Scientist: The surface our antibody Fv covers is a patch of loops and short stretches of strand on a Serratia ribonuclease domain-containing protein.

The target sequence: MPPKEMKELHKTVDNIKLNRPAYARDGIEFENSYRISPNSQRLDTGSGPYREWTVKTPGVGNRGTRRIVVDKATGKAYYSHDHYDSFIEIDLSGWK

The starting Fv: VH: QVQLQESGPGLVKPSETLSLTCTVSGFSVSDYHLHWVRQAPGKGLEWLGVIRVGIFTYYNTPFTSRLTISVDTSKNQFSLKLSSVTAADTAVYYCARATSDGFGHWGQGTLVTVSS VL: EIVLTQSPDFQSVTPKEKVTITCRASQSVDYDLHWYQQKPDQSPKLLIKHISQLASGIPSRFSGSGSGTDFTLTINSLEAEDAATYYCQQVISDPITFGQGTKLEIK

Predicted starting complex, target first:
């Protein structure tokens, strides 16, 4: 991941830990029912509630497509660069 | 059953404060982003602002000096106050609940007329 | 602020016709574009979310498409109950904005 993109990811992780939204929609409930295609990944439908946070895309003046989604039941977090088409689990505790 | 319902006076005098309450059921005001939207007669939808309880409020730019959105968690209600109203503030006012999937639940709307 | 411009403002349509409504954004909105249906004297109702995904309970005659700045709502075989005003909405940027609306009437 490029350094500018990694820096924005870290800012969002900090915002999540501090419960400090950067965008008016940060912390909004993520329905986990959204799909871009039949092959879109879904998070565990038996878990949740989920909440999403915006990861700024460098050079873009709006929220872009990048998000961290947090499972409030388990504390697990997931990163999507592609507006929920795919997710990578990330470790929020390692970002202290 | 998720429900939202606006209530308040339907008539407000110019220069006074418009005050509305949204009473919700089927969810807690603490768990969702909650919005106010208005619609002047014969016109389109205008977003006013959002509250996330205990965290932030955010107001559309034309309203930052006049608008207050607040919550009473004990009554499961959130409220709108718009000060110094004029005839231009005559509209149907809606409360709405948002998720990542858009504004899925709206109140029925309440008409507020600003008139002498 | 992102301006959403709908076309047409008004259309008189015949049942069973295919109807197309457009929404053009002043800046890219990526996937954060939704459509609402508002029947006379009713609240808006979420119709299509994220460009093309039908909301729960919405008939399959409705569809959405587009990308970037140009979006389309299509009603493939219009029914009488589809007489309403339709709004697009962007949530990619604050403030949240709506298109000016497109009113459909049955002829």
């Amino acid at each position: 991941m490029p350094p500018k993109e990694m820096k924005e990811l870290h800012k969002t992780v900090d915002n999540i830990k501090l419960n400090r939204p950067a965008y008016a929609r940060d912390g909004i409930e993520f329905e986990n029912s959204y799909r871009i295609s039949p092959n879109s990944q879904r998070l565990d439908t038996g878990s949740g509630p989920y909440r999403e946070w915006t990861v700024k895309t460098p050079g873009v003046g709006n929220r872009g497509t990048r998000r961290i989604v947090v499972d409030k039941a388990t504390g697990k977090a997931y990163y999507s660069h592609d507006h929920y088409d795919s997710f990578i689990e990330i470790d929020l505790s390692g970002w202290k | 059953q998720v429900q939202l319902q606006e209530s308040g006076p339907g008539l407000v005098k110019p220069s006074e404060t418009l005050s509305l309450t949204c009473t919700v059921s089927g969810f807690s005001v603490s768990d969702y982003h909650l919005h106010w939207v208005r619609q002047a007669p014969g016109k389109g939808l205008e977003w006013l602002g959002v509250i996330r309880v205990g965290i932030f409020t955010y107001y559309n730019t034309p309203f930052t000096s006049r608008l207050t959105i607040s919550v009473d968690t004990s009554k499961n209600q959130f409220s709108l106050k718009l000060s110094s109203v004029t005839a231009a503030d005559t509209a149907v006012y809606y409360c709405a609940r948002a998720t990542s999937d858009g504004f899925g639940h709206w109140g029925q709307g309440t008409l507020v007329t600003v008139s002498s | 602020e992102i301006v959403l411009t709908q076309s047409p403002d008004f259309q008189s349509v015949t049942p069973k016709e295919k109807v197309t409504i457009t929404c053009r954004a002043s800046q890219s909105v990526d996937y954060d574009l939704h459509w609402y249906q508002q029947k006379p004297d009713q609240s808006p109702k979420l119709l299509i979310k994220h460009i093309s995904q039908l909301a729960s309970g919405i008939p399959s005659r409705f569809s959405g498409s587009g990308s970037g700045t140009d979006f389309t709502l299509t009603i493939n075989s219009l029914e009488a109950e589809d007489a309403a005003t339709y709004y697009c909405q962007q949530v990619i940027s604050d403030p949240i904005t709506f298109g000016q609306g497109t009113k459909l009437e049955i002829k």

Colleague: The structures and binding effects we discuss are all computed, not measured. Numbering runs sequentially along each chain; residues labelled heavy or light are the antibody's, and the rest are the target's. The heavy chain mainly covers Asn19 to Ser33, while the light chain reaches Tyr34, Ile36, His83 and the loop around Arg63.

Scientist: Do phenylalanine in place of heavy Thr99 and leucine in place of heavy Asp101 improve predicted binding?

Colleague: No, they are a large regression. The original CDR-H3 residues hydrogen-bond to target Glu31 and Ser33. Hydrophobic side chains cannot, which may explain it, but the variant has no reliable modelled pose.

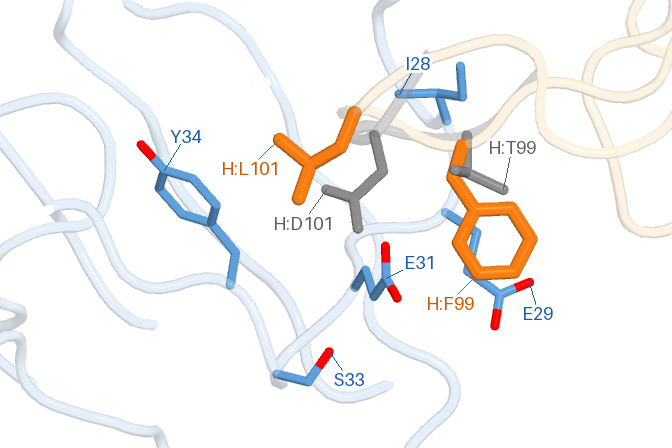
Heavy Phe99 and Leu101 appear near target Glu31 and Ser33, with old side chains gray, new ones orange and target residues blue. Dashes in these pictures mark polar contacts in a single prediction; the text counts only contacts that most of the models share.

Scientist: How do glutamate in place of light Asp32 and threonine in place of light Val91 change binding?

Colleague: They boost predicted binding, making this the current lead. Glutamate keeps the salt bridges to target Arg63 and Arg67 and the hydrogen bond to His83, perhaps reaching them more comfortably. Threonine still rests against Arg25 and adds a backbone hydrogen bond to Arg63. Either mutation could be responsible.

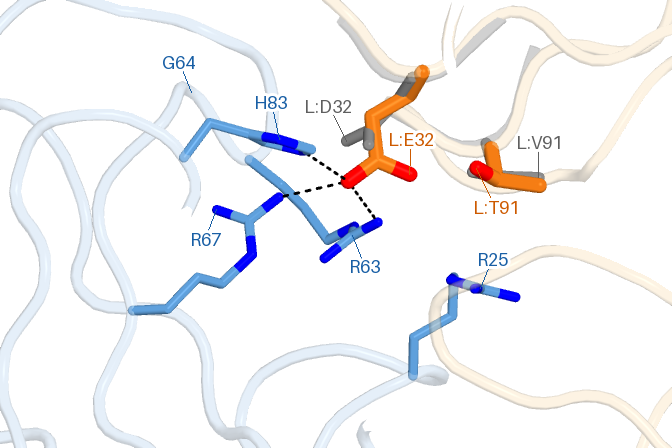
Light Glu32 and Thr91 are shown with target Arg25, Arg63 and Arg67.

Scientist: True or false: tyrosine in place of both heavy Ser100 and light Thr91, with asparagine in place of light Gln53, costs binding.

Colleague: True, the predicted loss is large. In the current lead, the serine pairs backbones with target Glu29, the threonine meets Arg25 and the glutamine meets Tyr34. Two added rings might crowd the interface, though no trustworthy pose shows that.

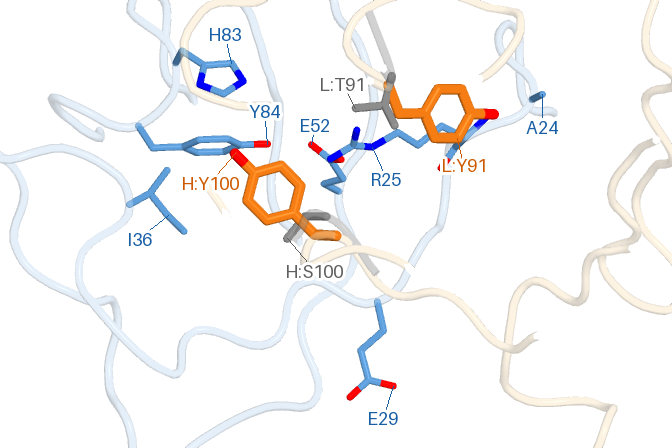
Heavy Tyr100 and light Tyr91 are drawn with target Arg25 and Glu29.

Scientist: Better, worse or tie: methionine in place of heavy His33, tyrosine in place of heavy Phe56 and glutamine in place of light Ile92?

Colleague: Far worse, by prediction. The histidine hydrogen-bonds to the target backbone at Ala24 and Asp26, which methionine's side chain cannot mimic. The phenylalanine covers Pro21 and Ala24, and the isoleucine lies along Asn62 to Gly64. The new arrangement is uncertain, and so is the culprit.

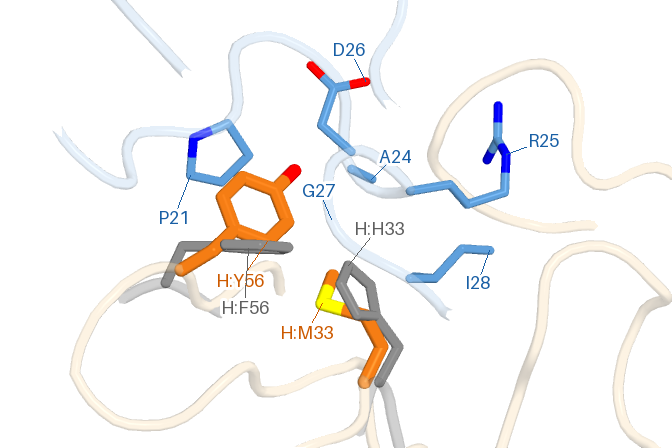
Heavy Met33 and Tyr56 appear with target Pro21, Ala24 and Asp26.

Scientist: Is valine in place of light His50 tolerated without loss of affinity?

Colleague: No, predicted affinity falls. Histidine lies against target Tyr34 and His83, whereas valine only grazes Arg35. The lost ring packing seems to outweigh a new salt bridge from light Lys49 to target Glu31.

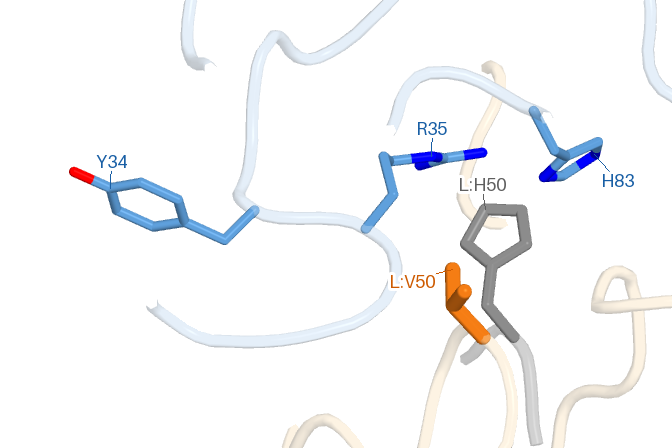
Light Val50 is shown with target Tyr34, Arg35 and His83.

Scientist: With tyrosine in place of light Asp30, is binding tighter or looser?

Colleague: Tighter in the prediction, and this becomes the current lead. Aspartate touches only target Thr65, while tyrosine also spans Val60, Asn62 and Gly64, and light Gln27 gains a hydrogen bond to Asn62. A broad ring probably suits the backbone that glycine leaves exposed.

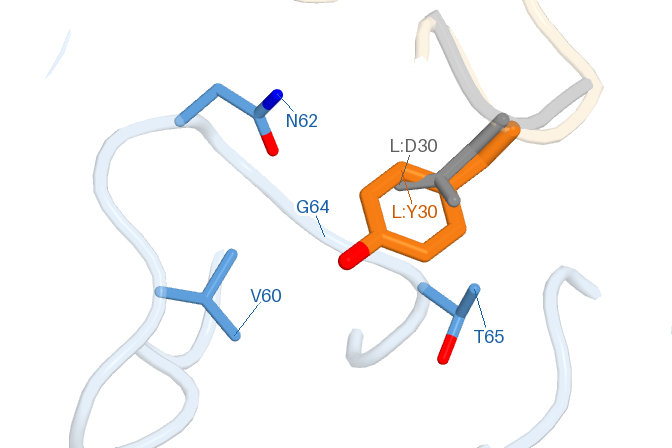
Light Tyr30 appears with target Val60, Asn62, Gly64 and Thr65.

Scientist: Is asparagine in place of heavy Ser100 an improvement?

Colleague: No, predicted binding is about the same, so serine stays. Both residues touch target Phe30 and hydrogen-bond to the backbone of Glu29 and Glu31, so either small polar side chain seems to serve.

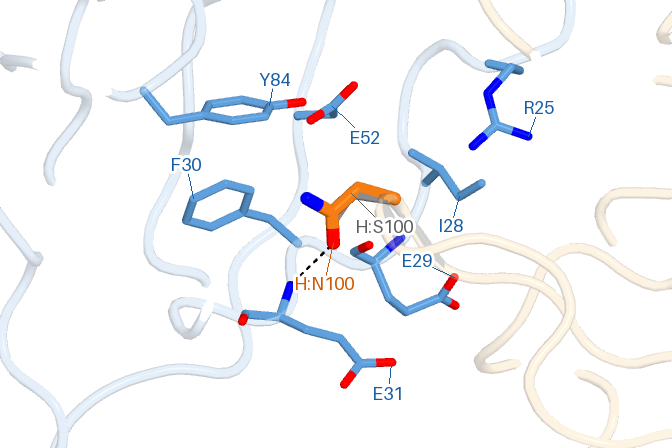
Heavy Asn100 is drawn with target Glu29, Phe30 and Glu31.

Scientist: What does arginine in place of light Ile92 do?

Colleague: It sharply erodes predicted binding. Isoleucine fits against target Asn62 to Gly64 and pairs backbones with Arg63. Arginine yields no dependable pose; perhaps its length and positive charge sit badly near Arg63 and Arg67.

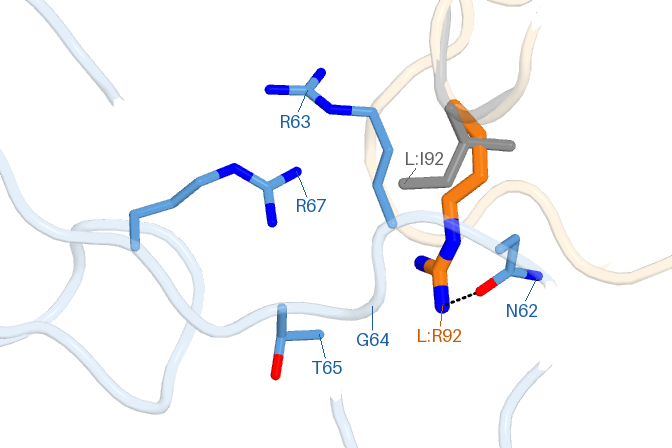
Light Arg92 is shown with target Asn62, Arg63 and Arg67.

Scientist: True or false: arginine in place of light Lys49 and leucine in place of light Thr91 cost binding.

Colleague: False; predicted binding is retained, though neither is carried forward. The framework lysine hardly reaches the target, while arginine hydrogen-bonds to Ser33. Leucine keeps threonine's contacts with Arg25 and Arg63. Packing lost elsewhere, on Glu29 and His83, may offset any gain.

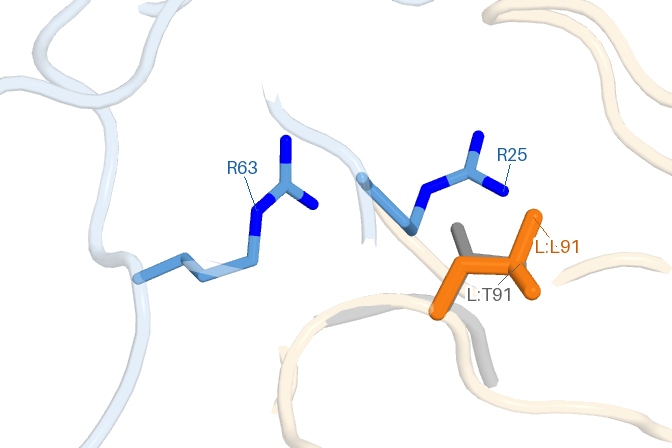
Light Leu91 appears with target Arg25 and Arg63.

Scientist: Better, worse or tie: threonine in place of heavy Phe56, tryptophan in place of light Tyr31 and glutamine in place of light Ser93?

Colleague: Better, as computed, and all three join the current lead. Tryptophan adds target Thr65 to tyrosine's contacts with Ile36 and His83. Where serine only brushes Asn62, glutamine lies against it and hydrogen-bonds to the Gly61 backbone. Threonine keeps Ala24 but gives up Pro21. Fuller coverage by the light chain may explain the gain.

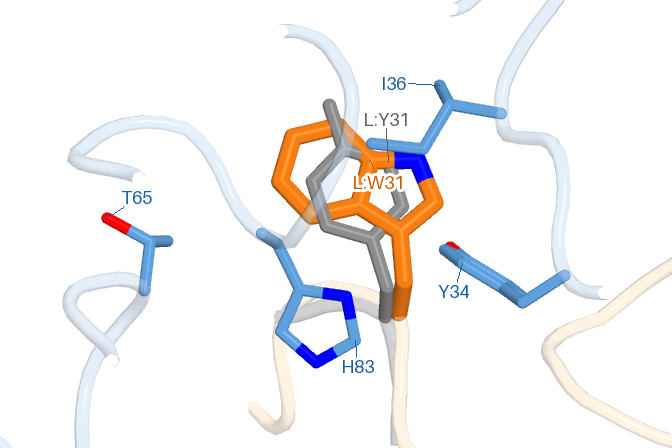
Light Trp31 is drawn with target Ile36, Thr65 and His83.

Scientist: Are tyrosine in place of light Trp31 and valine in place of light Thr91 tolerated?

Colleague: Yes, with predicted affinity about unchanged; the current lead stands. Tyrosine loses target Thr65, while valine keeps the Arg25 contact and the backbone bond to Arg63. This hints that the earlier gains owe more to the mutations accompanying light Trp31 and light Thr91.

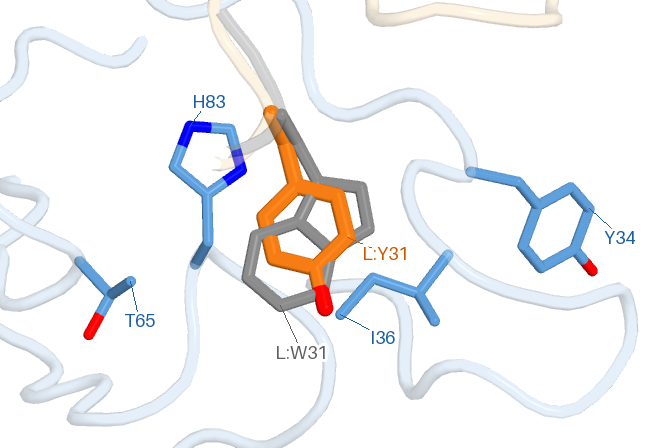
Light Tyr31 is shown with target Ile36, Thr65 and His83.

Scientist: With arginine in place of light Tyr30 and phenylalanine in place of light His50, does the Fv bind more tightly or loosely?

Colleague: More loosely, the prediction says. Arginine keeps target Thr65 but loses Gly64, and light Gln27 loses its bond to Asn62. Phenylalanine keeps Tyr34 and adds His83, so arginine is the likelier cause.

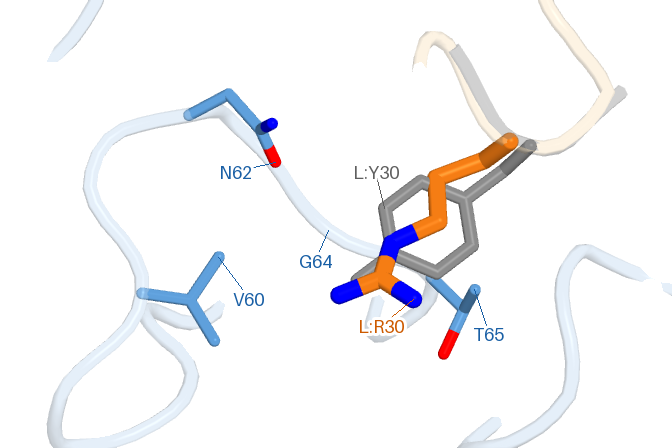
Light Arg30 appears with target Asn62, Gly64 and Thr65.

Scientist: Do threonine in place of heavy Ile55, leucine in place of heavy Ser100 and tryptophan in place of light Thr91 improve binding?

Colleague: No, predicted binding regresses. Leucine adds packing on target Tyr34 and Tyr84, and tryptophan on Ala24 and Ile28. But threonine loses Asn19, leucine lacks serine's hydrogen bond to Glu31, and heavy Thr99 loses its backbone bond to Arg25. The added bulk apparently fails to compensate.

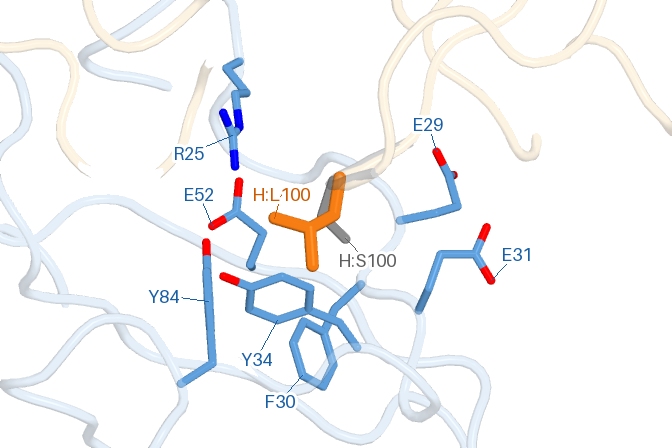
Heavy Leu100 is drawn with target Glu31, Tyr34 and Tyr84.

Scientist: How do phenylalanine in place of heavy Thr56 and aspartate in place of light Tyr30 change things?

Colleague: They greatly erode predicted binding. Phenylalanine regains target Pro21, but aspartate loses Gly64, and neighbouring light-chain contacts with Asn62 and Thr65 disappear. Given tyrosine's earlier benefit alone, its removal probably matters considerably.

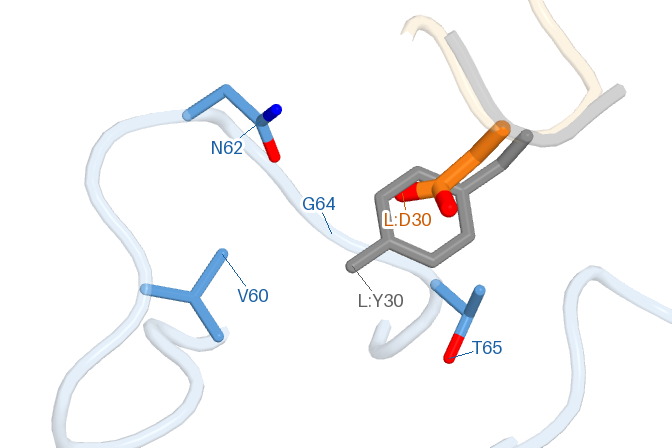
Light Asp30 is shown with target Asn62, Gly64 and Thr65.

Scientist: True or false: leucine in place of both heavy Ala98 and light Tyr30, with histidine in place of heavy Thr99, costs binding.

Colleague: True, a large loss is predicted. Heavy Leu98 presses on target Arg25 and Ile28, where alanine merely skims Ile28. Histidine trades threonine's hydrogen bonds to Arg25 and Glu31 for one to Glu29, and light Leu30 loses Thr65. Crowding in CDR-H3 and the missing ring could both contribute.

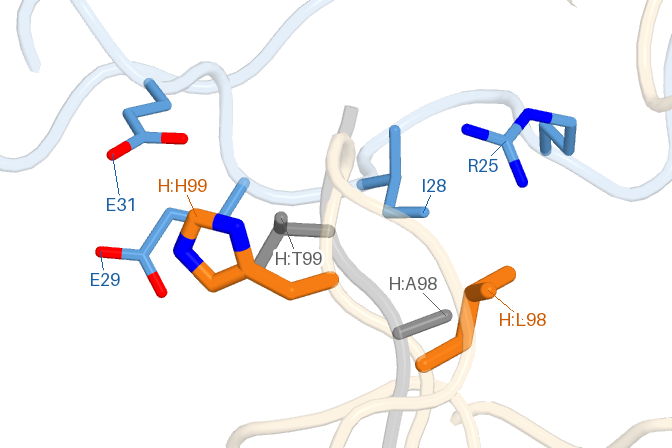
Heavy Leu98 and His99 appear with target Arg25, Ile28, Glu29 and Glu31.

Scientist: Better, worse or tie: leucine in place of heavy Arg52 and aspartate in place of light Glu32?

Colleague: Worse, in this trial's prediction. Leucine removes a like charge near target Arg51, but also a hydrogen bond to the Gly27 backbone. Aspartate keeps both salt bridges and its bond to His83, yet no longer packs against that ring. Either loss may outweigh the reduced repulsion.

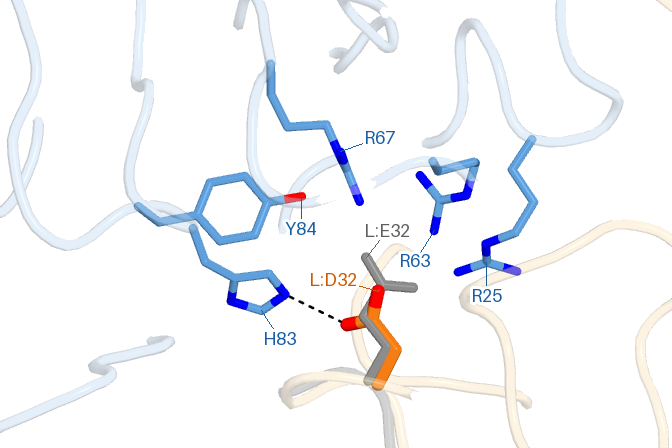
Light Asp32 is drawn with target Arg63, Arg67 and His83.

Scientist: Which design is best overall?

Colleague: The current lead, predicted to bind far better than the start. It carries heavy Thr56 and, in the light chain, Tyr30, Trp31, Glu32, Thr91 and Gln93.

Its sequence: VH: QVQLQESGPGLVKPSETLSLTCTVSGFSVSDYHLHWVRQAPGKGLEWLGVIRVGITTYYNTPFTSRLTISVDTSKNQFSLKLSSVTAADTAVYYCARATSDGFGHWGQGTLVTVSS VL: EIVLTQSPDFQSVTPKEKVTITCRASQSVYWELHWYQQKPDQSPKLLIKHISQLASGIPSRFSGSGSGTDFTLTINSLEAEDAATYYCQQTIQDPITFGQGTKLEIK

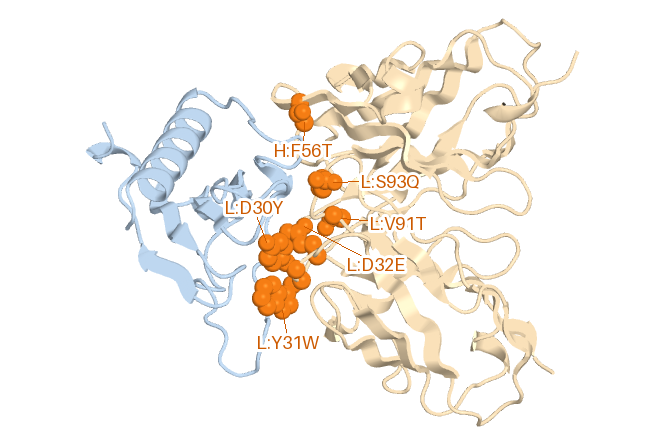
The whole complex shows the target in pale blue and the binder in pale orange, with mutated side chains as orange spheres.

Scientist: What does this target want from a binder?

Colleague: In the light chain, the predictions favor tyrosine at 30 over target Gly64 and Thr65, isoleucine at 92 along the same loop, and a ring at 50 against target Tyr34. Single mutations support those three. Less certainly, they favor glutamate at light 32 facing target Arg63 and Arg67, and glutamine at light 93 reaching target Gly61. Light 31 appears to accept tyrosine or tryptophan, and light 91 valine, threonine or leucine.

In the heavy chain, they favor keeping the hydrogen bonds of heavy His33, Arg52, Thr99 and Asp101, with serine or asparagine at 100. They disfavor arginine at light 92, valine at light 50 and loss of the light 30 ring. Bulky residues at heavy 98 to 101 and aromatics at light 91 also look best avoided, though that evidence comes only from combined mutations.